# Redesigning a nanobody against a Treponema head decoration protein

The target, a head decoration protein from Treponema (possibly one domain of it): MILGNLGKVKVSETAVVVGENFFTETMPLKDGMKNLFAGTILKMGAGEKLEHLEGTGSEDPIAVLNENIEGESKDTSAVVIVFGRVKREALTFKDGTAVTNAQVEALRKNGIYATKGEK

The starting nanobody: QVQLVESGGGLVQAGGSLRLSCAASGFTSGIVGNWWYRQAPGKEREWVAAIATANGATWYADSVKGRFTISRDNAKNTVYLQMNSLKPEDTAVYYCNVDVYIDSDDLEDYWGQGTQVTVSA

The site spanned target strands carrying F23, F83, R85 and Y113, loop residues E20, N21 and K116, and a helix bearing R108. The nanobody's W35, W47 and W59 met the phenylalanine-rich patch, while its CDR3 reached N21 and the basic side chains. Numbering runs sequentially along each chain, without an antibody scheme.

All structures and binding outcomes here were computed, not measured. At each step, a script changed the parent, meaning the best design so far, which was replaced only when a variant outranked it.

## 1. W59->L

With W59->L, the complex was predicted to form less readily. The binder's CDR2 tryptophan had rested against the target's F23 and F83, and the leucine variant could not be placed reliably. Leucine is hydrophobic too, but probably lacked the breadth to cover those rings.

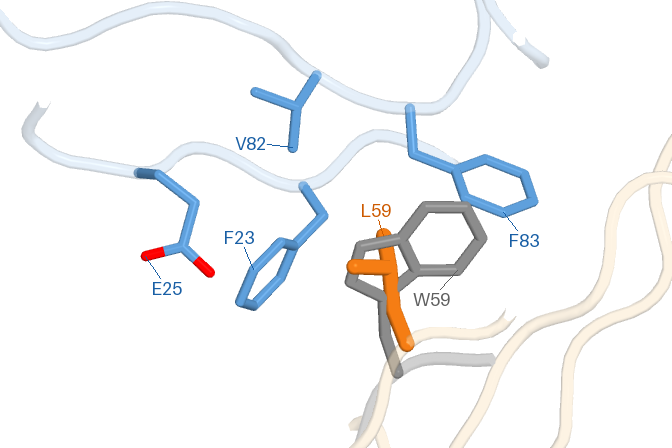
W59->L near the target's F23 and F83, with the old side chain gray, the new one orange and target residues blue. Only one of the repeated predictions is pictured each time, with dashes for its possible hydrogen bonds; the text counts only contacts that most of the models share.

## 2. G33->R + I51->V

G33->R + I51->V was predicted to be a much weaker binder than the parent. G33 in CDR1 and I51 in CDR2 had only grazed the target's F83, and no dependable complex emerged. Replacing glycine with a long, charged side chain was the more drastic change, though neither was isolated.

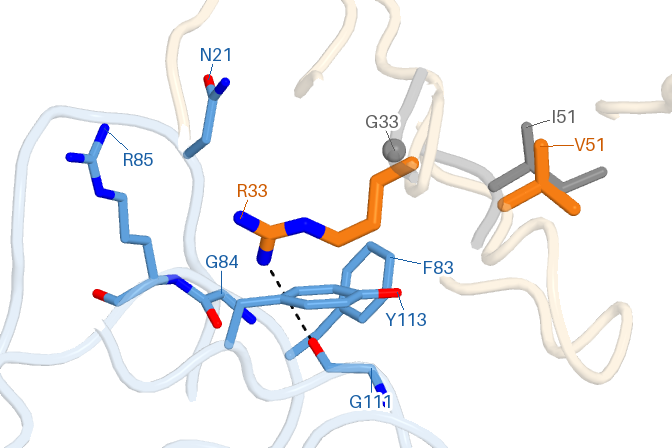
G33->R + I51->V near the target's F83, R85 and Y113.

## 3. A52->I

For A52->I, the prediction was essentially no change in affinity. This CDR2 position leaned on the target's F83 before and after, while the binder's Y101 lost hold of the target's R108. The extra bulk seemed to fit without paying off.

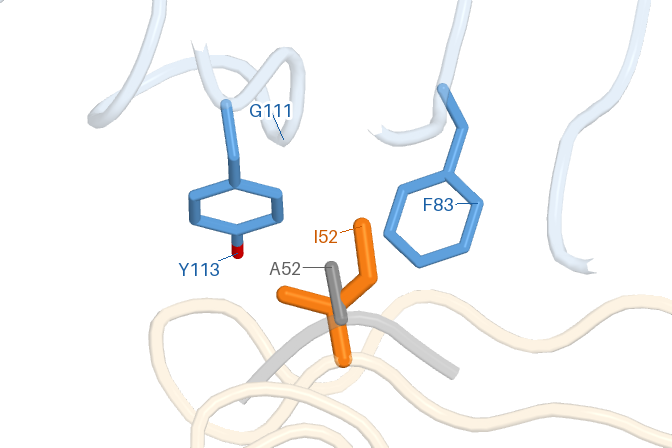
A52->I beside the target's F83, G111 and Y113.

## 4. N97->E + S104->P

N97->E + S104->P made little difference to predicted complex formation. Both CDR3 positions kept their hydrogen bonds, 97 to the target's N21 and 104, through its backbone, to the target's R108. The binder's Y37 and R45 lost their links to the target's E20, apparently at little net cost.

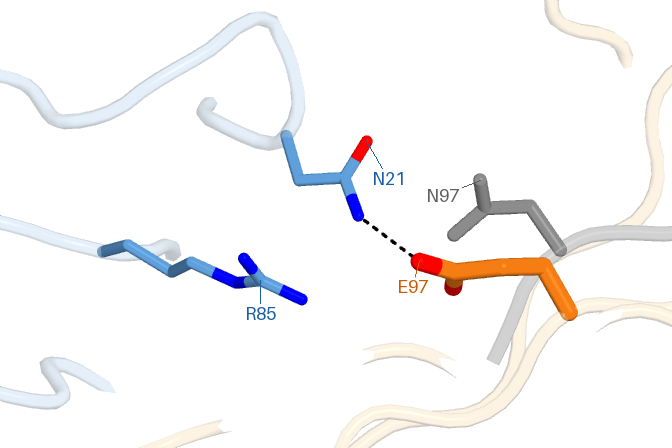
N97->E beside the target's N21 and R85.

## 5. D106->R

After D106->R, the binder was expected to bind much as before. The CDR3 aspartate had brushed the target's T115 and K116, whereas arginine lay against the target's E118. That such a charge reversal was tolerated suggested a peripheral position.

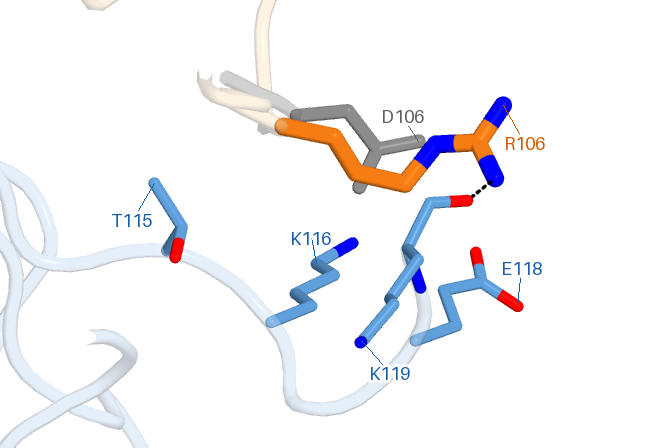
D106->R near the target's T115, K116 and E118.

## 6. D99->R + L107->I

With D99->R + L107->I, the modelled hold on the target loosened. In CDR3, D99 had hydrogen-bonded to the target's N21, and L107 had sat against the target's R85, Y113 and T115. The variant's position was uncertain. Arginine at 99 might have crowded N21 or repelled R85, but this pair could not separate the causes.

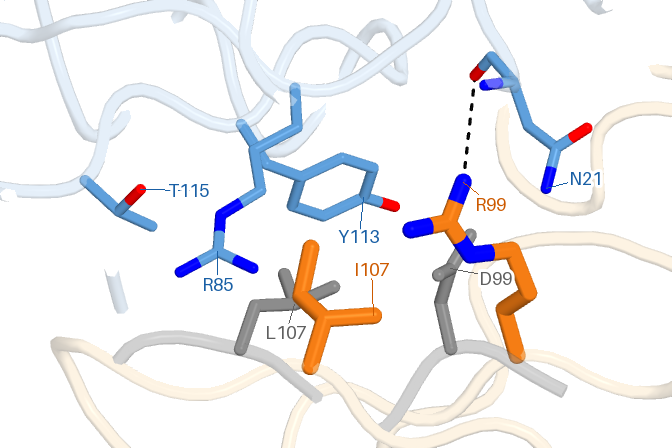
D99->R + L107->I near the target's N21, R85, Y113 and T115.

## 7. L107->I + D109->L

Given L107->I + D109->L, the complex was predicted to form about as readily. The binder's I107 kept leucine's contacts and added a backbone hydrogen bond to the target's R85, while position 109 gave up its salt bridge to that arginine. Isoleucine being tolerated here pointed to D99->R as the likelier problem in step 6.

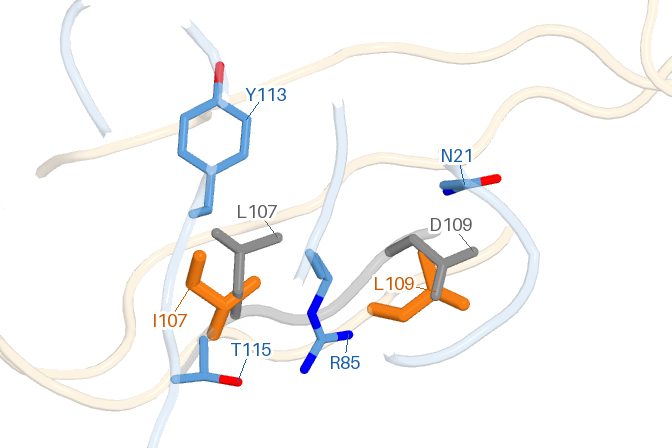
L107->I + D109->L near the target's N21, R85 and Y113.

## 8. D105->E + D109->Q

D105->E + D109->Q was about as effective a binder as the parent in the prediction. The binder shifted, losing the salt bridges from D105 to the target's R108 and K116 and from D109 to the target's R85. Its Y101 gained contact with the target's Y113, but the contacts did not really explain why the losses cost so little.

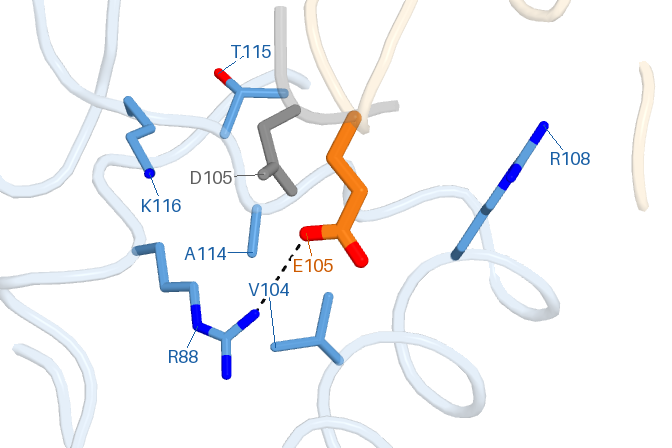
D105->E near the target's R108, T115 and K116.

## 9. W59->V + D99->Q

The predicted outcome of W59->V + D99->Q was a loss of affinity. The changes replaced the binder's ring over the target's F23 and F83 and its acid beside the target's N21, leaving no trustworthy binding arrangement. Both positions had featured in earlier losses, so either could have been responsible.

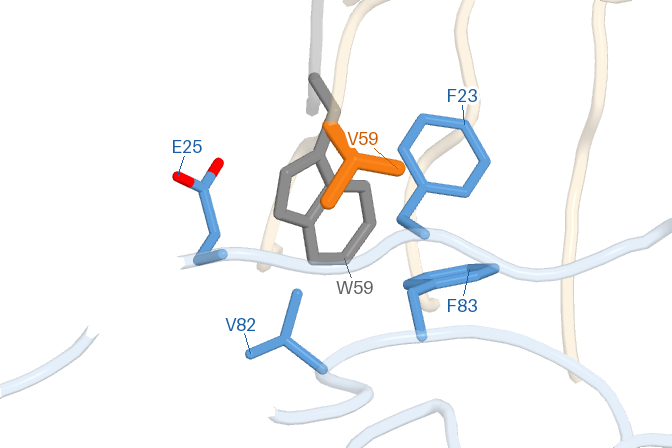
W59->V near the target's F23, V82 and F83.

## 10. A52->S + D105->L

A52->S + D105->L had no clear consequence for the modelled binding. The binder's S52 still touched the target's F83, while L105 merely skimmed the region around the target's K116. Again, the original salt bridges from 105 looked dispensable.

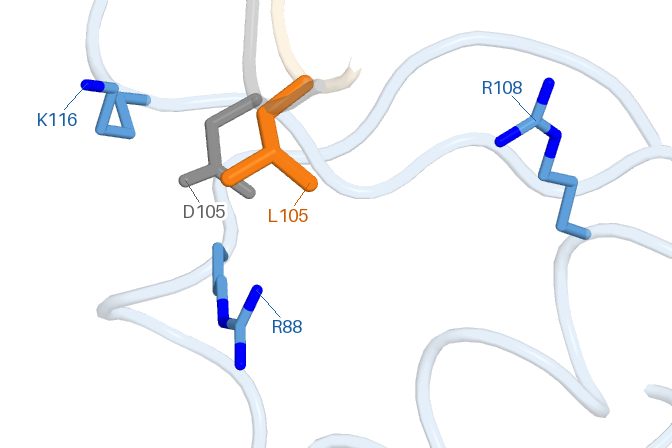
D105->L near the target's R88, R108 and K116.

## 11. W35->N + A54->W

After W35->N + A54->W, the binder was expected to bind far more loosely. W35 in CDR1 had pressed against the target's N21, F22 and F83, while A54 in CDR2 had just reached the target's R108 and K109. No convincing complex remained. Losing a central aromatic ring was a plausible cause, though the new tryptophan might also have obstructed binding.

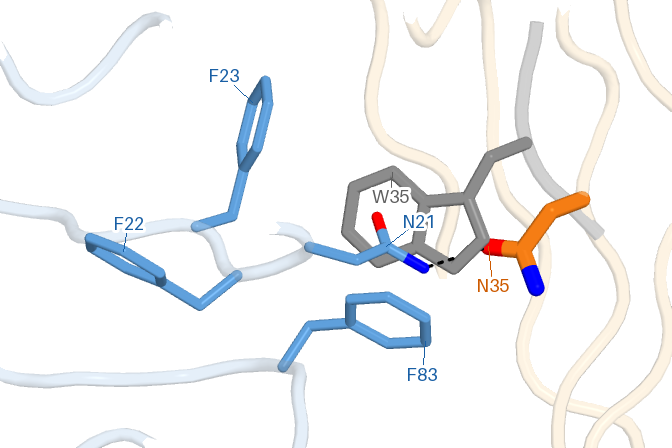
W35->N near the target's N21, F22, F23 and F83.

## 12. V32->M + Y101->M

With V32->M + Y101->M, the predicted grip was about unchanged. In CDR1, M32 reproduced valine's packing and backbone hydrogen bond with the target's Y113. In CDR3, M101 stayed against the target's R108 without tyrosine's hydrogen bond, suggesting that nonpolar contact could suffice there.

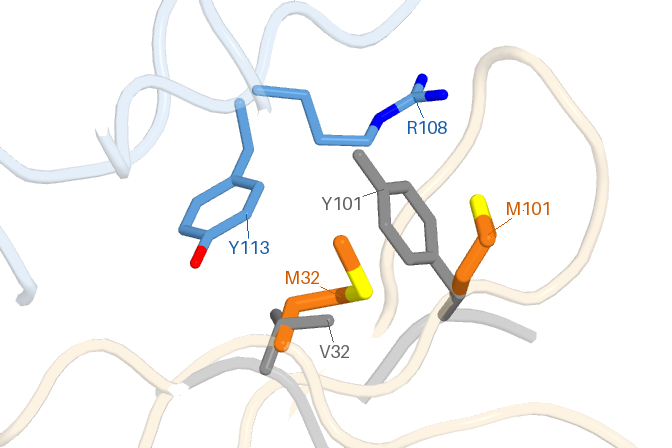
V32->M + Y101->M beside the target's R108 and Y113.

## 13. A52->R + L107->F

With A52->R + L107->F, the complex was predicted to form more readily, and this became the parent. The binder's R52 still met the target's F83 but also reached N110 and hydrogen-bonded to the K109 backbone. The binder's F107 kept leucine's neighbours and added a backbone hydrogen bond to the target's R85.

The binder also shifted, gaining a backbone hydrogen bond from S104 to the target's K116 and losing the bridge from D109 to the target's R85. Arginine's reach, which isoleucine and serine lacked, may have helped, as may the broad ring at 107. Neither was tested alone.

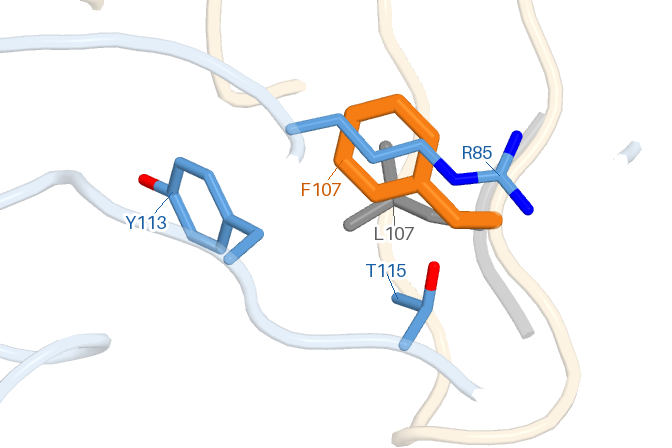
L107->F against the target's R85, Y113 and T115.

## 14. W59->Y + F107->E

W59->Y + F107->E was predicted to be a weaker binder than the new parent. The binder shifted, though its Y59 still touched the target's F23 and F83. Its E107 gained a salt bridge to the target's R85 and a hydrogen bond to T115, but left Y113. Those polar gains perhaps failed to make up for a smaller ring at 59, lost nonpolar surface at 107, or both.

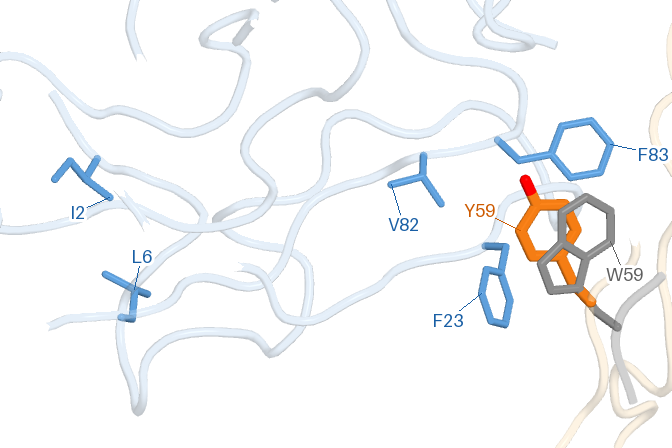
W59->Y near the target's F23, V82 and F83.

## 15. A57->R + D105->E

For A57->R + D105->E, the prediction was a gain of affinity, and both changes were carried forward. A57 in CDR2 had no consistent partner, but arginine formed a salt bridge with the target's E25. The binder's D105, by then only grazing the target's K116, became a glutamate long enough to bridge to it. D105->E had brought no gain in step 8, with a different parent and companion change, so the credit could not be divided.

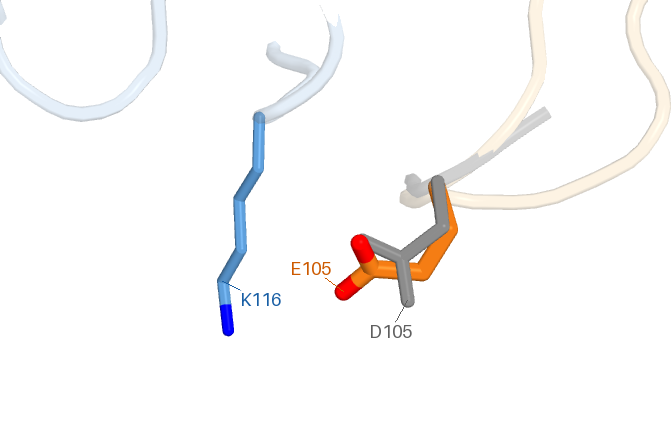
D105->E beside the target's K116.

## 16. D99->P + D103->Q

D99->P + D103->Q set back predicted complex formation. The binder's P99 lost the hydrogen bond and packing with the target's N21, while position 103 lost only a faint touch on the target's T115. Salt bridges gained elsewhere, to the target's R85 and R88, did not rescue it. Every replacement of D99 had accompanied a loss, suggesting that the short acid suited N21, though each came with another change.

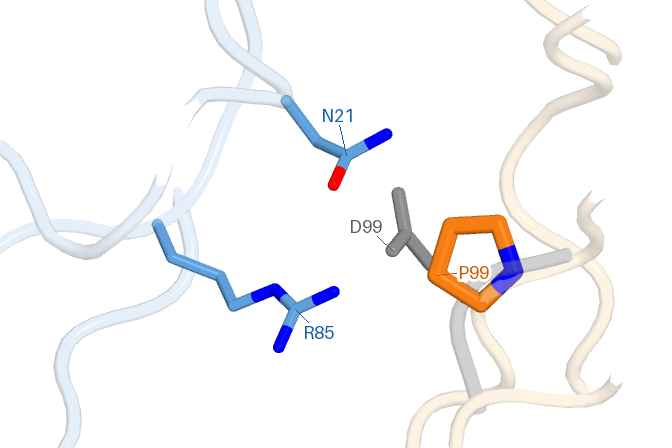
D99->P near the target's N21 and R85.

## 17. W35->R + R52->K

After W35->R + R52->K, much looser binding was expected. The binder's W35 had covered the target's N21, F22 and F83, and its R52 had hydrogen-bonded to the target's backbone at K109 and N110. The variant could not be positioned with confidence. Burying a charge among phenylalanines was probably costly, and lysine may not have reproduced arginine's hydrogen bonds.

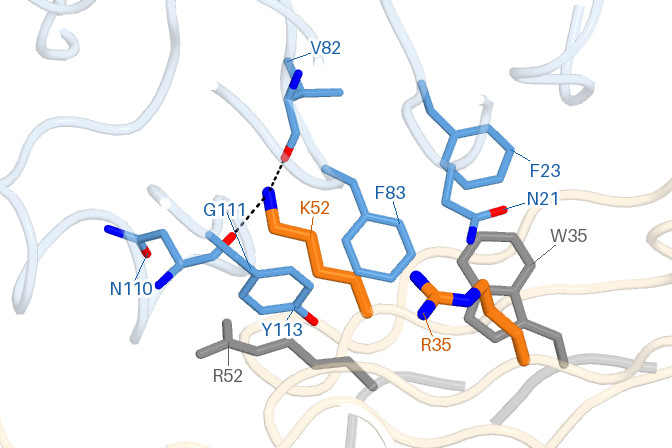
W35->R + R52->K near the target's N21, F83 and N110.

## 18. W35->F

With W35->F, the predicted hold tightened greatly, making this the parent. The binder's F35 kept contact with the target's N21 and F83 but met F23 in place of F22. This change stood alone, so the gain was its own. Set beside the asparagine and arginine variants, it suggested a spot that favored a nonpolar ring, with the smaller ring fitting better.

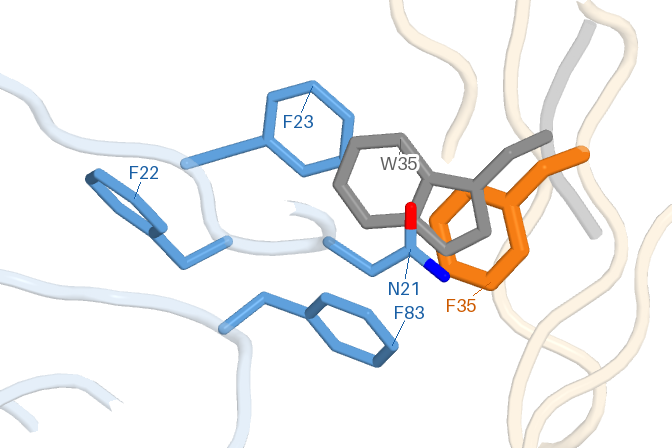
W35->F among the target's N21, F22, F23 and F83.

## 19. G33->L

Given G33->L, the complex was predicted to form far less readily. The binder's L33 pressed on the target's F83, which glycine had hardly reached, but the binder's F35 lost its own contact with that ring. Together with step 2, this suggested that a bulky side chain at 33 crowded the aromatic core.

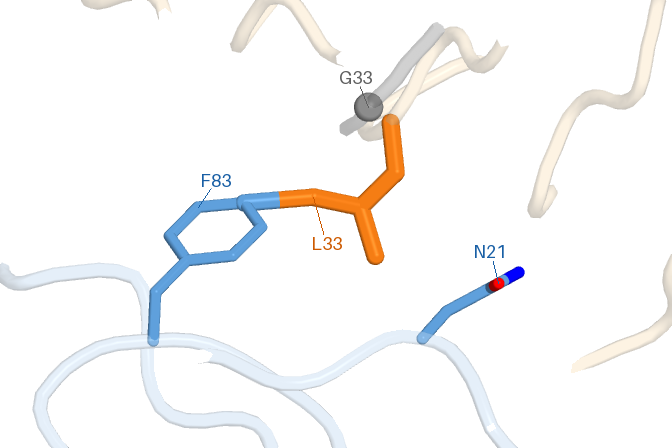
G33->L beside the target's N21 and F83.

## The resulting design

The best design came from step 18 and carried W35->F + A52->R + A57->R + D105->E + L107->F. It was predicted to bind far better than the starting nanobody, with a confidently modelled interface.

Its sequence: QVQLVESGGGLVQAGGSLRLSCAASGFTSGIVGNFWYRQAPGKEREWVAAIRTANGRTWYADSVKGRFTISRDNAKNTVYLQMNSLKPEDTAVYYCNVDVYIDSEDFEDYWGQGTQVTVSA

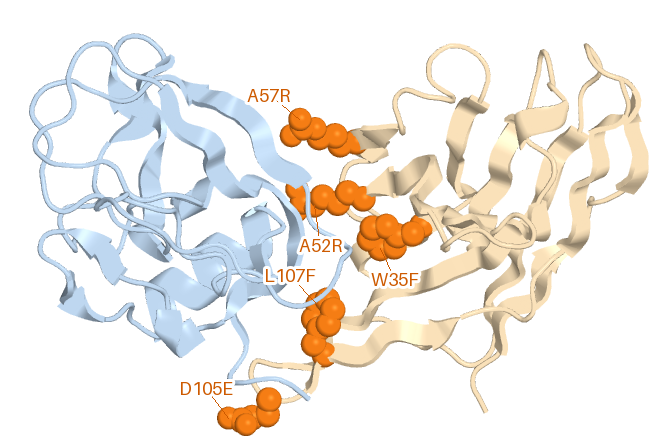
The whole final complex, with the target pale blue, the binder pale orange and side chains differing from the start as orange spheres.

## What this target wants from a binder

Above all, the predictions favored aromatic cover for the target's F23 and F83: phenylalanine at binder position 35 and tryptophan at 59, supported by W47, with glycine at 33 leaving room. They also favored keeping the binder's D99 against the target's N21, and a hydrophobic residue at 107 over the target's R85, Y113 and T115.

Around that core, the favored designs had long charged side chains: the binder's R52 reaching the target's K109 backbone, R57 pairing with the target's E25, and E105 with the target's K116. These arrived in paired changes, so their individual worth remained uncertain.

The predictions argued against bulk at binder position 33 and a smaller residue at 59. Less directly, they argued against polar or charged residues at 35, replacing D99, and trading nonpolar contact at 107 for a salt bridge.